Engineer: The target is the Mu-like prophage FluMu N-terminal domain-containing protein from Hyphomicrobiales.

Target sequence: MAQYHVKNEGFLAKAFKVKGGHQVVPAGKSADVLDAKELTEAQIDAFARDKVKVIVKGKAKAEKPRDDDQPKSAAEVLDLADGNFMAFKAAASKVLGDDTPPTKDEIIAALKAKAEA

Starting minibinder: SPKLIIMRIEAGGYTVYVRAVKDDANWFLDFQDENGITIMQVEIAANSDEEVIDMAESIVRFRFGEVERVVILERRDN

In silico complex, binder last:
């Protein structure tokens, strides 16, 4: 995670990925964006071209590990249902395969059926 | 890397369409209601299509409530 001071002198709001969601810096505003996903130099340069100054304040060490190679059981995936939908569906698809239903309620039902099998 | 992602997000009883276009290293997101009227626009940094979709969902969830479904309507590659 990184810490930035963001000065948005452009005409468009900018959104930054942070722990737990996102943070918006409206046009014409400045803000500290803490616990932010680290930006590349190319991304900072692209913001600068849009009149958004991104100044590094520091880099927090703690980073979320990538878990794409750790299988989860159907029961473990069900615990994700109250969170981000696309993350829930992605985890459910690893359990259910390409036939994963399109809605949250249908995915929950399929996972419950698989957990009981 | 894809140049365009169009998605429909159903949240809090609303339907929101999101058009995400890659420009340089960053992405421009336009959020529209069912009538095609822009609700908001933002620029984001993202390293993958999945991060773009995650950011769109986060923003819709914040404004409209629990996300019930996300449908990718279009992906266009280079």
């Amino acid at each position: 995670m990184a810490q930035y001071h963001v000065k948005n002198e452009g005409f468009l709001a900018k959104a930054f990925k942070v722990k737990g969601g996102h943070q918006v810096v409206p046009a014409g505003k400045s803000a500290d964006v803490l616990d932010a996903k680290e930006l590349t130099e190319a991304q900072i340069d692209a913001f600068a071209r849009d009149k958004v100054k991104v100044i590094v304040k520091g880099k927090a060490k703690a980073e979320k590990p990538r878990d794409d190679d750790q299988p989860k059981s159907a029961a473990e995936v069900l615990d994700l249902a109250d969170g981000n939908f696309m993350a829930f569906k992605a985890a459910a698809s690893k359990v259910l395969g390409d036939d994963t239903p399109p809605t949250k309620d249908e995915i929950i039902a399929a996972l419950k059926a698989k957990a009981e099998a | 890397s894809p140049k365009l992602i169009i998605m429909r997000i159903e949240a809090g009883g609303y339907t929101v369409y999101v058009r995400a276009v890659k420009d340089d290293a960053n992405w421009f997101l336009d959020f529209q209601d069912e009538n095609g009227i822009t609700i908001m626009q933002v620029e984001i940094a993202a390293n993958s299509d999945e991060e773009v979709i995650d950011m769109a969902e986060s923003i819709v969830r914040f404004r409209f409530g629990e996300v019930e479904r996300v449908v990718i309507l279009e992906r266009r590659d280079n």

Analyst: Every structure and binding outcome here is computed rather than measured.

Engineer: Are I44Y and A46L worth making in the binder? Its strand residue I44 packs against target A15, and its loop residue A46 grazes target Q43.

Analyst: Probably not; binding is predicted to fall sharply. No reliable bound arrangement emerges. The larger side chains may crowd the interface, but neither can be blamed individually.

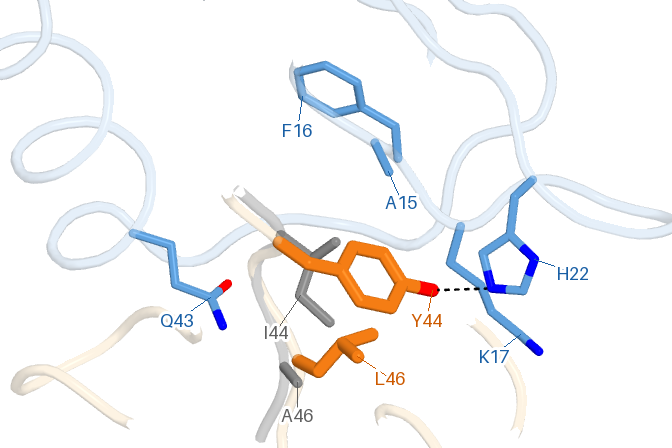
I44Y and A46L near target A15, F16, K17, H22 and Q43, with old side chains gray, new ones orange and target residues blue. Here and below, any dashes link polar atoms that lie close in one sampled model; the description keeps to bonds found in a majority of the models.

Engineer: How would you classify S58N? This serine, on the binder's first helix, hydrogen-bonds to target H22 and rests against it.

Analyst: Affinity-reducing, by prediction. Asparagine only brushes target K17, G21, H22 and N84. Losing the histidine hydrogen bond is the likely cost.

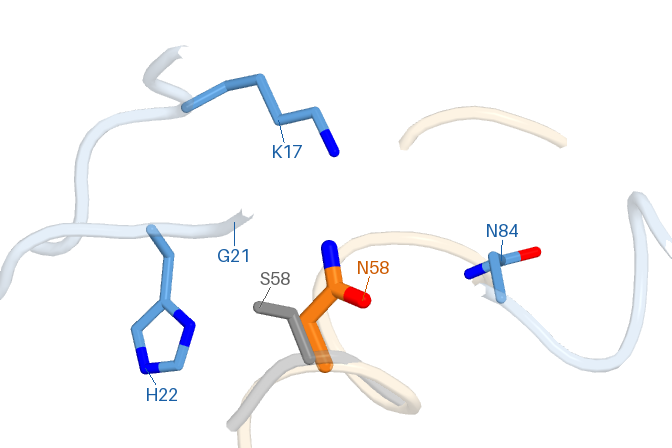
S58N with target K17, G21, H22 and N84.

Engineer: Is the design with F28M and I44F predicted to bind less well than the template? These binder strand residues contact target L12 and A15, respectively.

Analyst: Yes, less well in the prediction. Both contacts survive and F44 reaches target K17, but binder A25 and N26 lose their packing on the target's A42–F47 helical stretch. That may outweigh the gain.

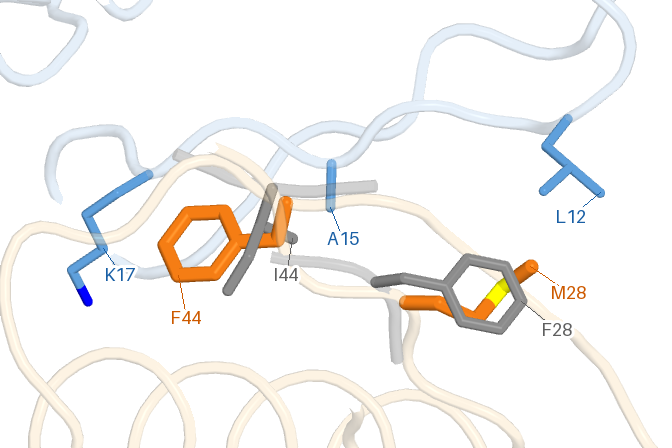
I44F and F28M with target L12, A15 and K17.

Engineer: Would I59T be worth keeping? This helix isoleucine packs against target H22.

Analyst: No, predicted binding declines steeply. Threonine hardly reaches H22, and binder S58 loses its hydrogen bond there. The larger hydrophobic side chain probably helps seat the helix against the ring.

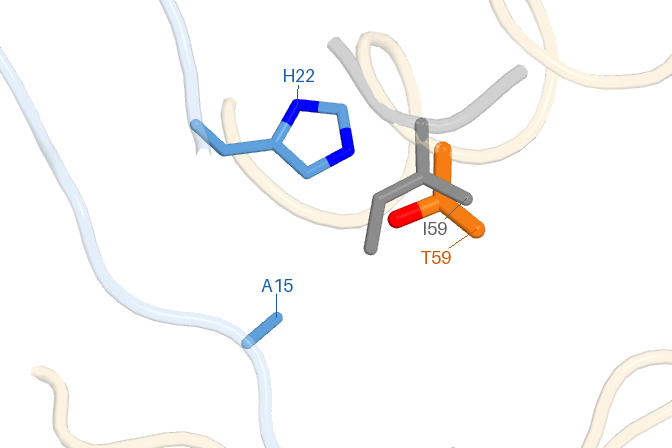
I59T with target A15 and H22.

Engineer: Is Q41E with E66D worthwhile? Binder Q41, on a strand, skims target L12 and A13; E66, in a loop, skims target D82 and K104.

Analyst: Not for binding; little change is expected. E41 settles against L12, while D66 finds no lasting partner. Both positions seem peripheral in this design.

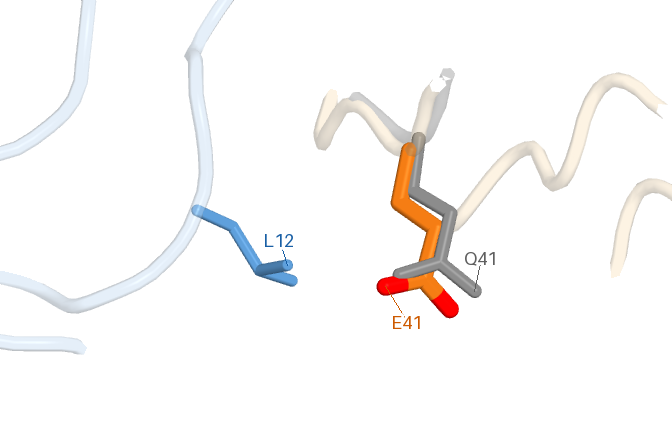
Q41E with target L12.

Engineer: How does I44S classify, replacing the isoleucine against target A15 on its own?

Analyst: As strongly affinity-reducing in the model. Serine still touches A15 and hydrogen-bonds to its backbone, but binder D54 and E57 lose their bonds to target N84. A small polar group apparently cannot supply the hydrophobic bulk that supports this region.

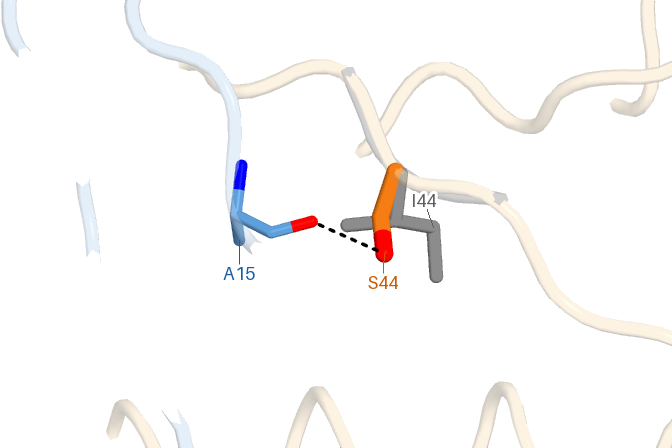
I44S with target A15.

Engineer: Would N26L with F28H be expected to bind less well? On the binder's strand, N26 hydrogen-bonds to the backbone of target Q43 and contacts F47, while F28 lies against target L12.

Analyst: No, it is predicted to bind better, and becomes the template. L26 packs against target A46 and F47; H28 only grazes L12. Leucine plausibly suits that nonpolar helix face, though the two replacements share the credit.

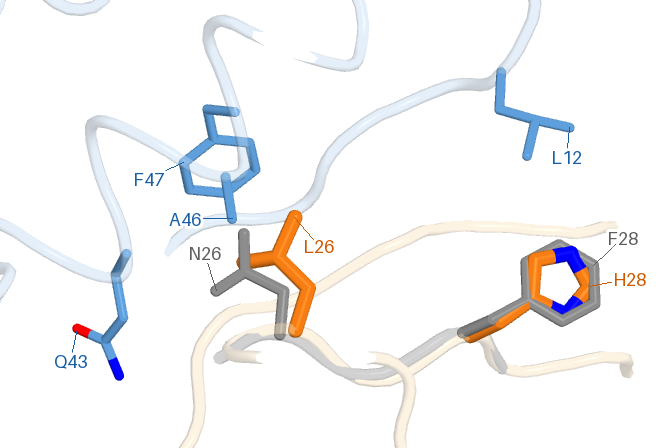
N26L and F28H with target L12, Q43, A46 and F47.

Engineer: Would I44Y with S58D be worth adopting? Binder I44 touches target A15, and S58 hydrogen-bonds to target H22.

Analyst: Not especially; predicted binding barely changes, so the template stays. Y44 packs against A15 and K17. D58 contacts G21 and bonds to both the side chain and backbone of H22, perhaps supplying what asparagine missed. Tyrosine can therefore fit at 44, at least in this combination.

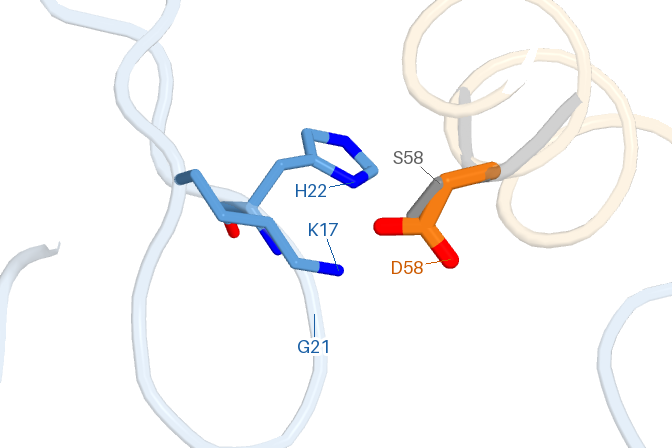
S58D with target K17, G21 and H22, the old binder overlaid on the new pose.

Engineer: Are D24G and L26W worth it? Binder loop residue D24 forms a salt bridge with target R49, and L26 sits against target A46 and F47.

Analyst: Probably not; a large drop in binding is predicted. Glycine gives up the bridge. Tryptophan contacts target K14, F47 and D50, while binder A25 leaves target A42 and Q43. The bulky ring, the more flexible loop or the lost charge could be responsible.

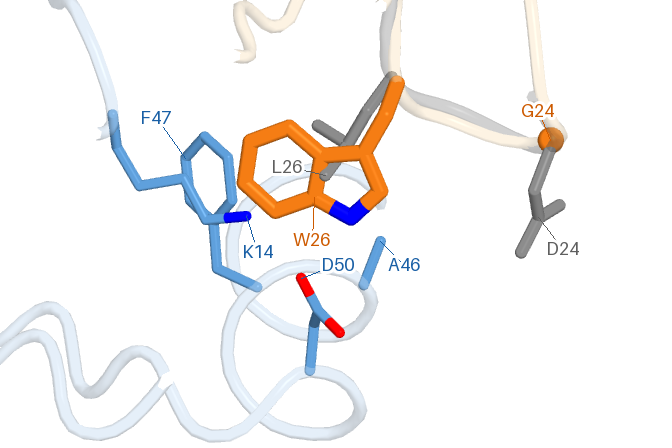
L26W and D24G with target K14, A46, F47 and D50, the old binder overlaid on the new pose.

Engineer: How would you classify K3P with F62S? Binder K3, near the N-terminus, has no stable target contact; helix residue F62 packs against target H22.

Analyst: Affinity-enhancing, according to the prediction, and both enter the template. P3 also makes no stable contact, and S62 scarcely touches H22. The contacts don't explain this gain.

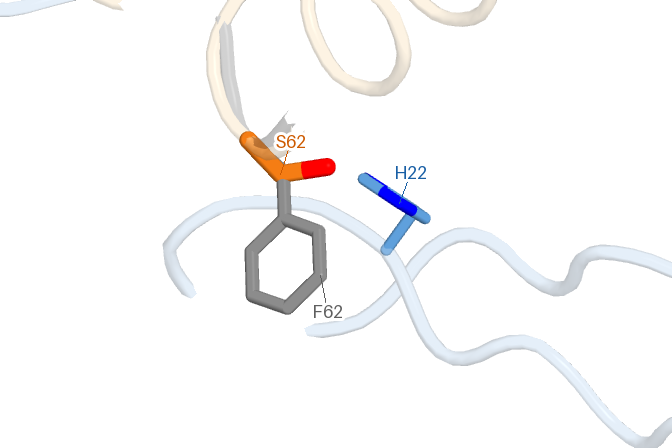
F62S with target H22, the old binder overlaid on the new pose.

Engineer: Is A46H with E57Y predicted to bind less well? Binder A46 grazes target Q43. Helix residue E57 packs against target N84 and F85, hydrogen-bonding to N84 and the backbone of F85 and M86.

Analyst: Yes, far less well in the model. H46 merely brushes target K17, K37 and Q43, and Y57 holds no lasting contact. A carboxylate suits the exposed backbone amides at a helix's start, so its loss probably hurts, though H46 may contribute.

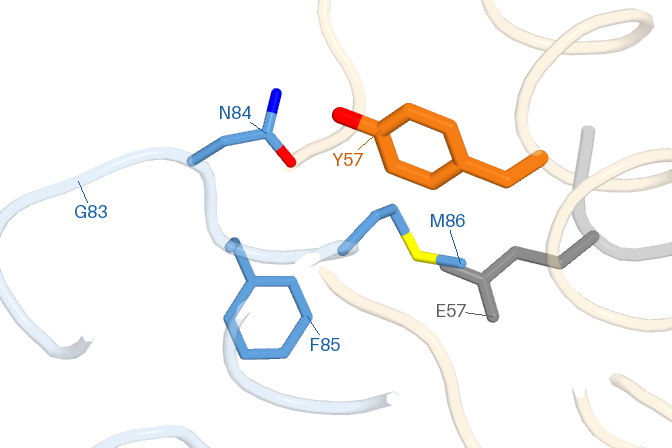
E57Y with target G83, N84, F85 and M86.

Engineer: Would D24S with A25E be worth keeping? In this binder loop, D24 pairs with target R49 and A25 contacts target A42 and Q43.

Analyst: Not especially; binding is expected to stay similar. S24 hydrogen-bonds to R49, while E25 retains alanine's contacts and adds target A46. These may make up for the salt bridge.

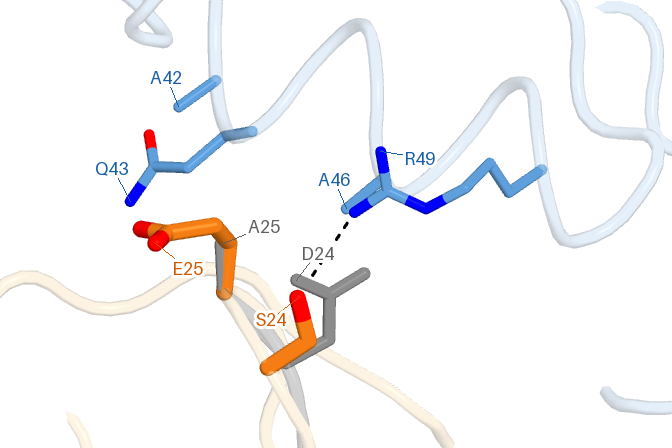
A25E and D24S with target A42, Q43, A46 and R49.

Engineer: Is E66M with E68D worthwhile? Binder E66 now forms a salt bridge with target K104, and strand residue E68 bonds to that lysine backbone to backbone.

Analyst: Not for binding; no real change is predicted. Neither new residue keeps a stable target contact, suggesting that the K104 links contribute little.

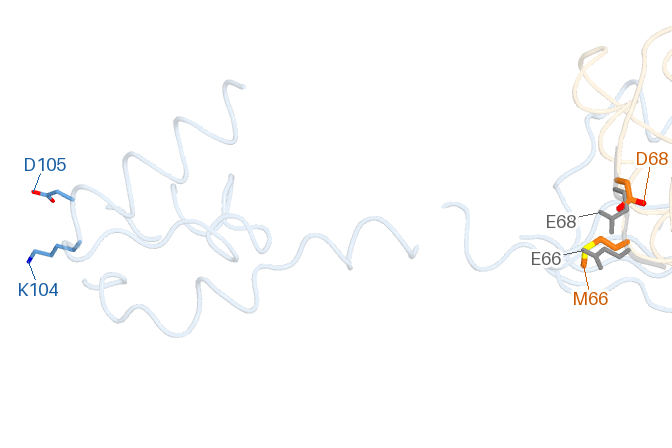
E68D and E66M with target K104 and D105.

Engineer: How does E43M classify? This binder strand residue makes backbone hydrogen bonds with target A13 and A15, packs against L12 and K14, forms a salt bridge with K14, and lies near D50.

Analyst: As affinity-enhancing in the prediction, so it joins the template. Methionine keeps the backbone bonds and packing, while binder L26 gains contact with target Q43 and binder V42 with target A15. Removing repulsion from D50 while keeping a long side chain probably outweighs losing the bridge.

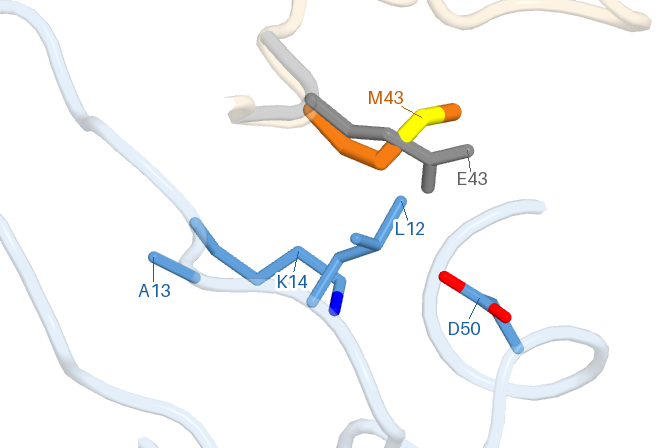
E43M with target L12, A13, K14 and D50.

Engineer: Would L26Q be expected to bind less well? The leucine now packs against target Q43, A46 and F47.

Analyst: Yes, predicted binding is much weaker. Glutamine still touches A46 and F47 and hydrogen-bonds to target K14, D50 and the A46 backbone. Yet it leaves Q43, and binder A25 loses its packing. Those bonds probably cannot repay burying a polar amide where leucine fits.

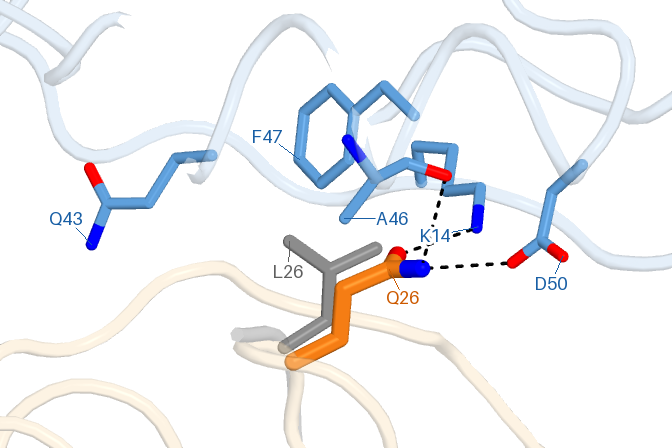
L26Q with target K14, Q43, A46, F47 and D50.

Engineer: Would M43A with E68P be worth adopting? Binder M43 packs against target L12 and K14 and pairs with the A13 and A15 backbone; E68 bonds to target K104's backbone.

Analyst: No, modelled binding declines. Alanine keeps the strand pairing and K14 contact but loses L12. Proline has no stable contact and may distort its strand. Binder D54 and E57 also lose their bonds to target N84. Either replacement could be responsible.

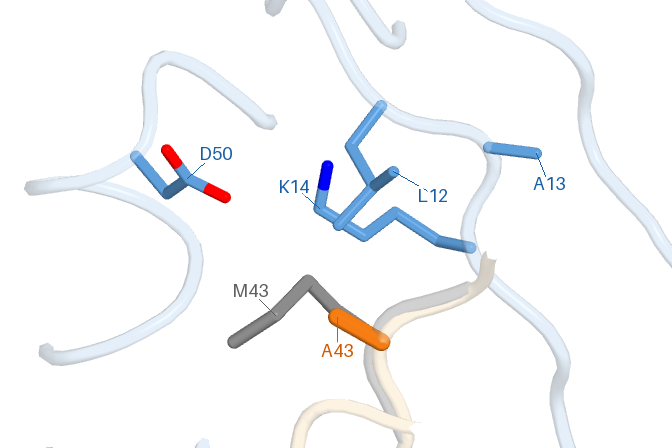
M43A with target L12, A13, K14 and D50.

Engineer: Which design is best overall?

Analyst: The template carrying K3P, N26L, F28H, E43M and F62S. It has a confidently modelled interface and is predicted to bind far better than the starting binder.

Its sequence: SPPLIIMRIEAGGYTVYVRAVKDDALWHLDFQDENGITIMQVMIAANSDEEVIDMAESIVRSRFGEVERVVILERRDN

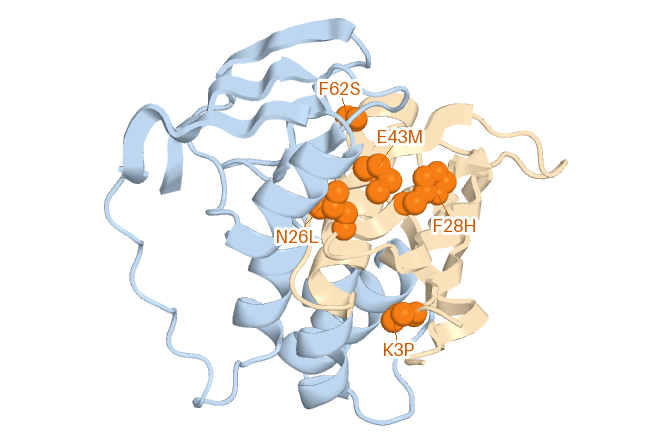
The final complex, with the target pale blue, the binder pale orange and side chains that differ from the start as orange spheres.

Engineer: What does this target want from a binder?

Analyst: The predictions favor a strand paired with target A13 and A15, carrying a long, uncharged side chain at binder 43 and hydrophobic bulk at 44. They favor leucine at binder 26 against target A46 and F47. Target H22 seems to want isoleucine at binder 59 and a hydrogen-bonding partner at 58. Glutamate at binder 57 is worth retaining beside target N84 and F85, whereas the links to target K104 look dispensable.

They argue against glutamine at binder 26, serine at 44, asparagine at 58 and threonine at 59. Tryptophan at 26 and larger residues at 46 are also suspect, though they appear only in paired replacements. In these predictions, extra hydrogen bonds do not rescue the designs that give up well-fitted hydrophobic packing.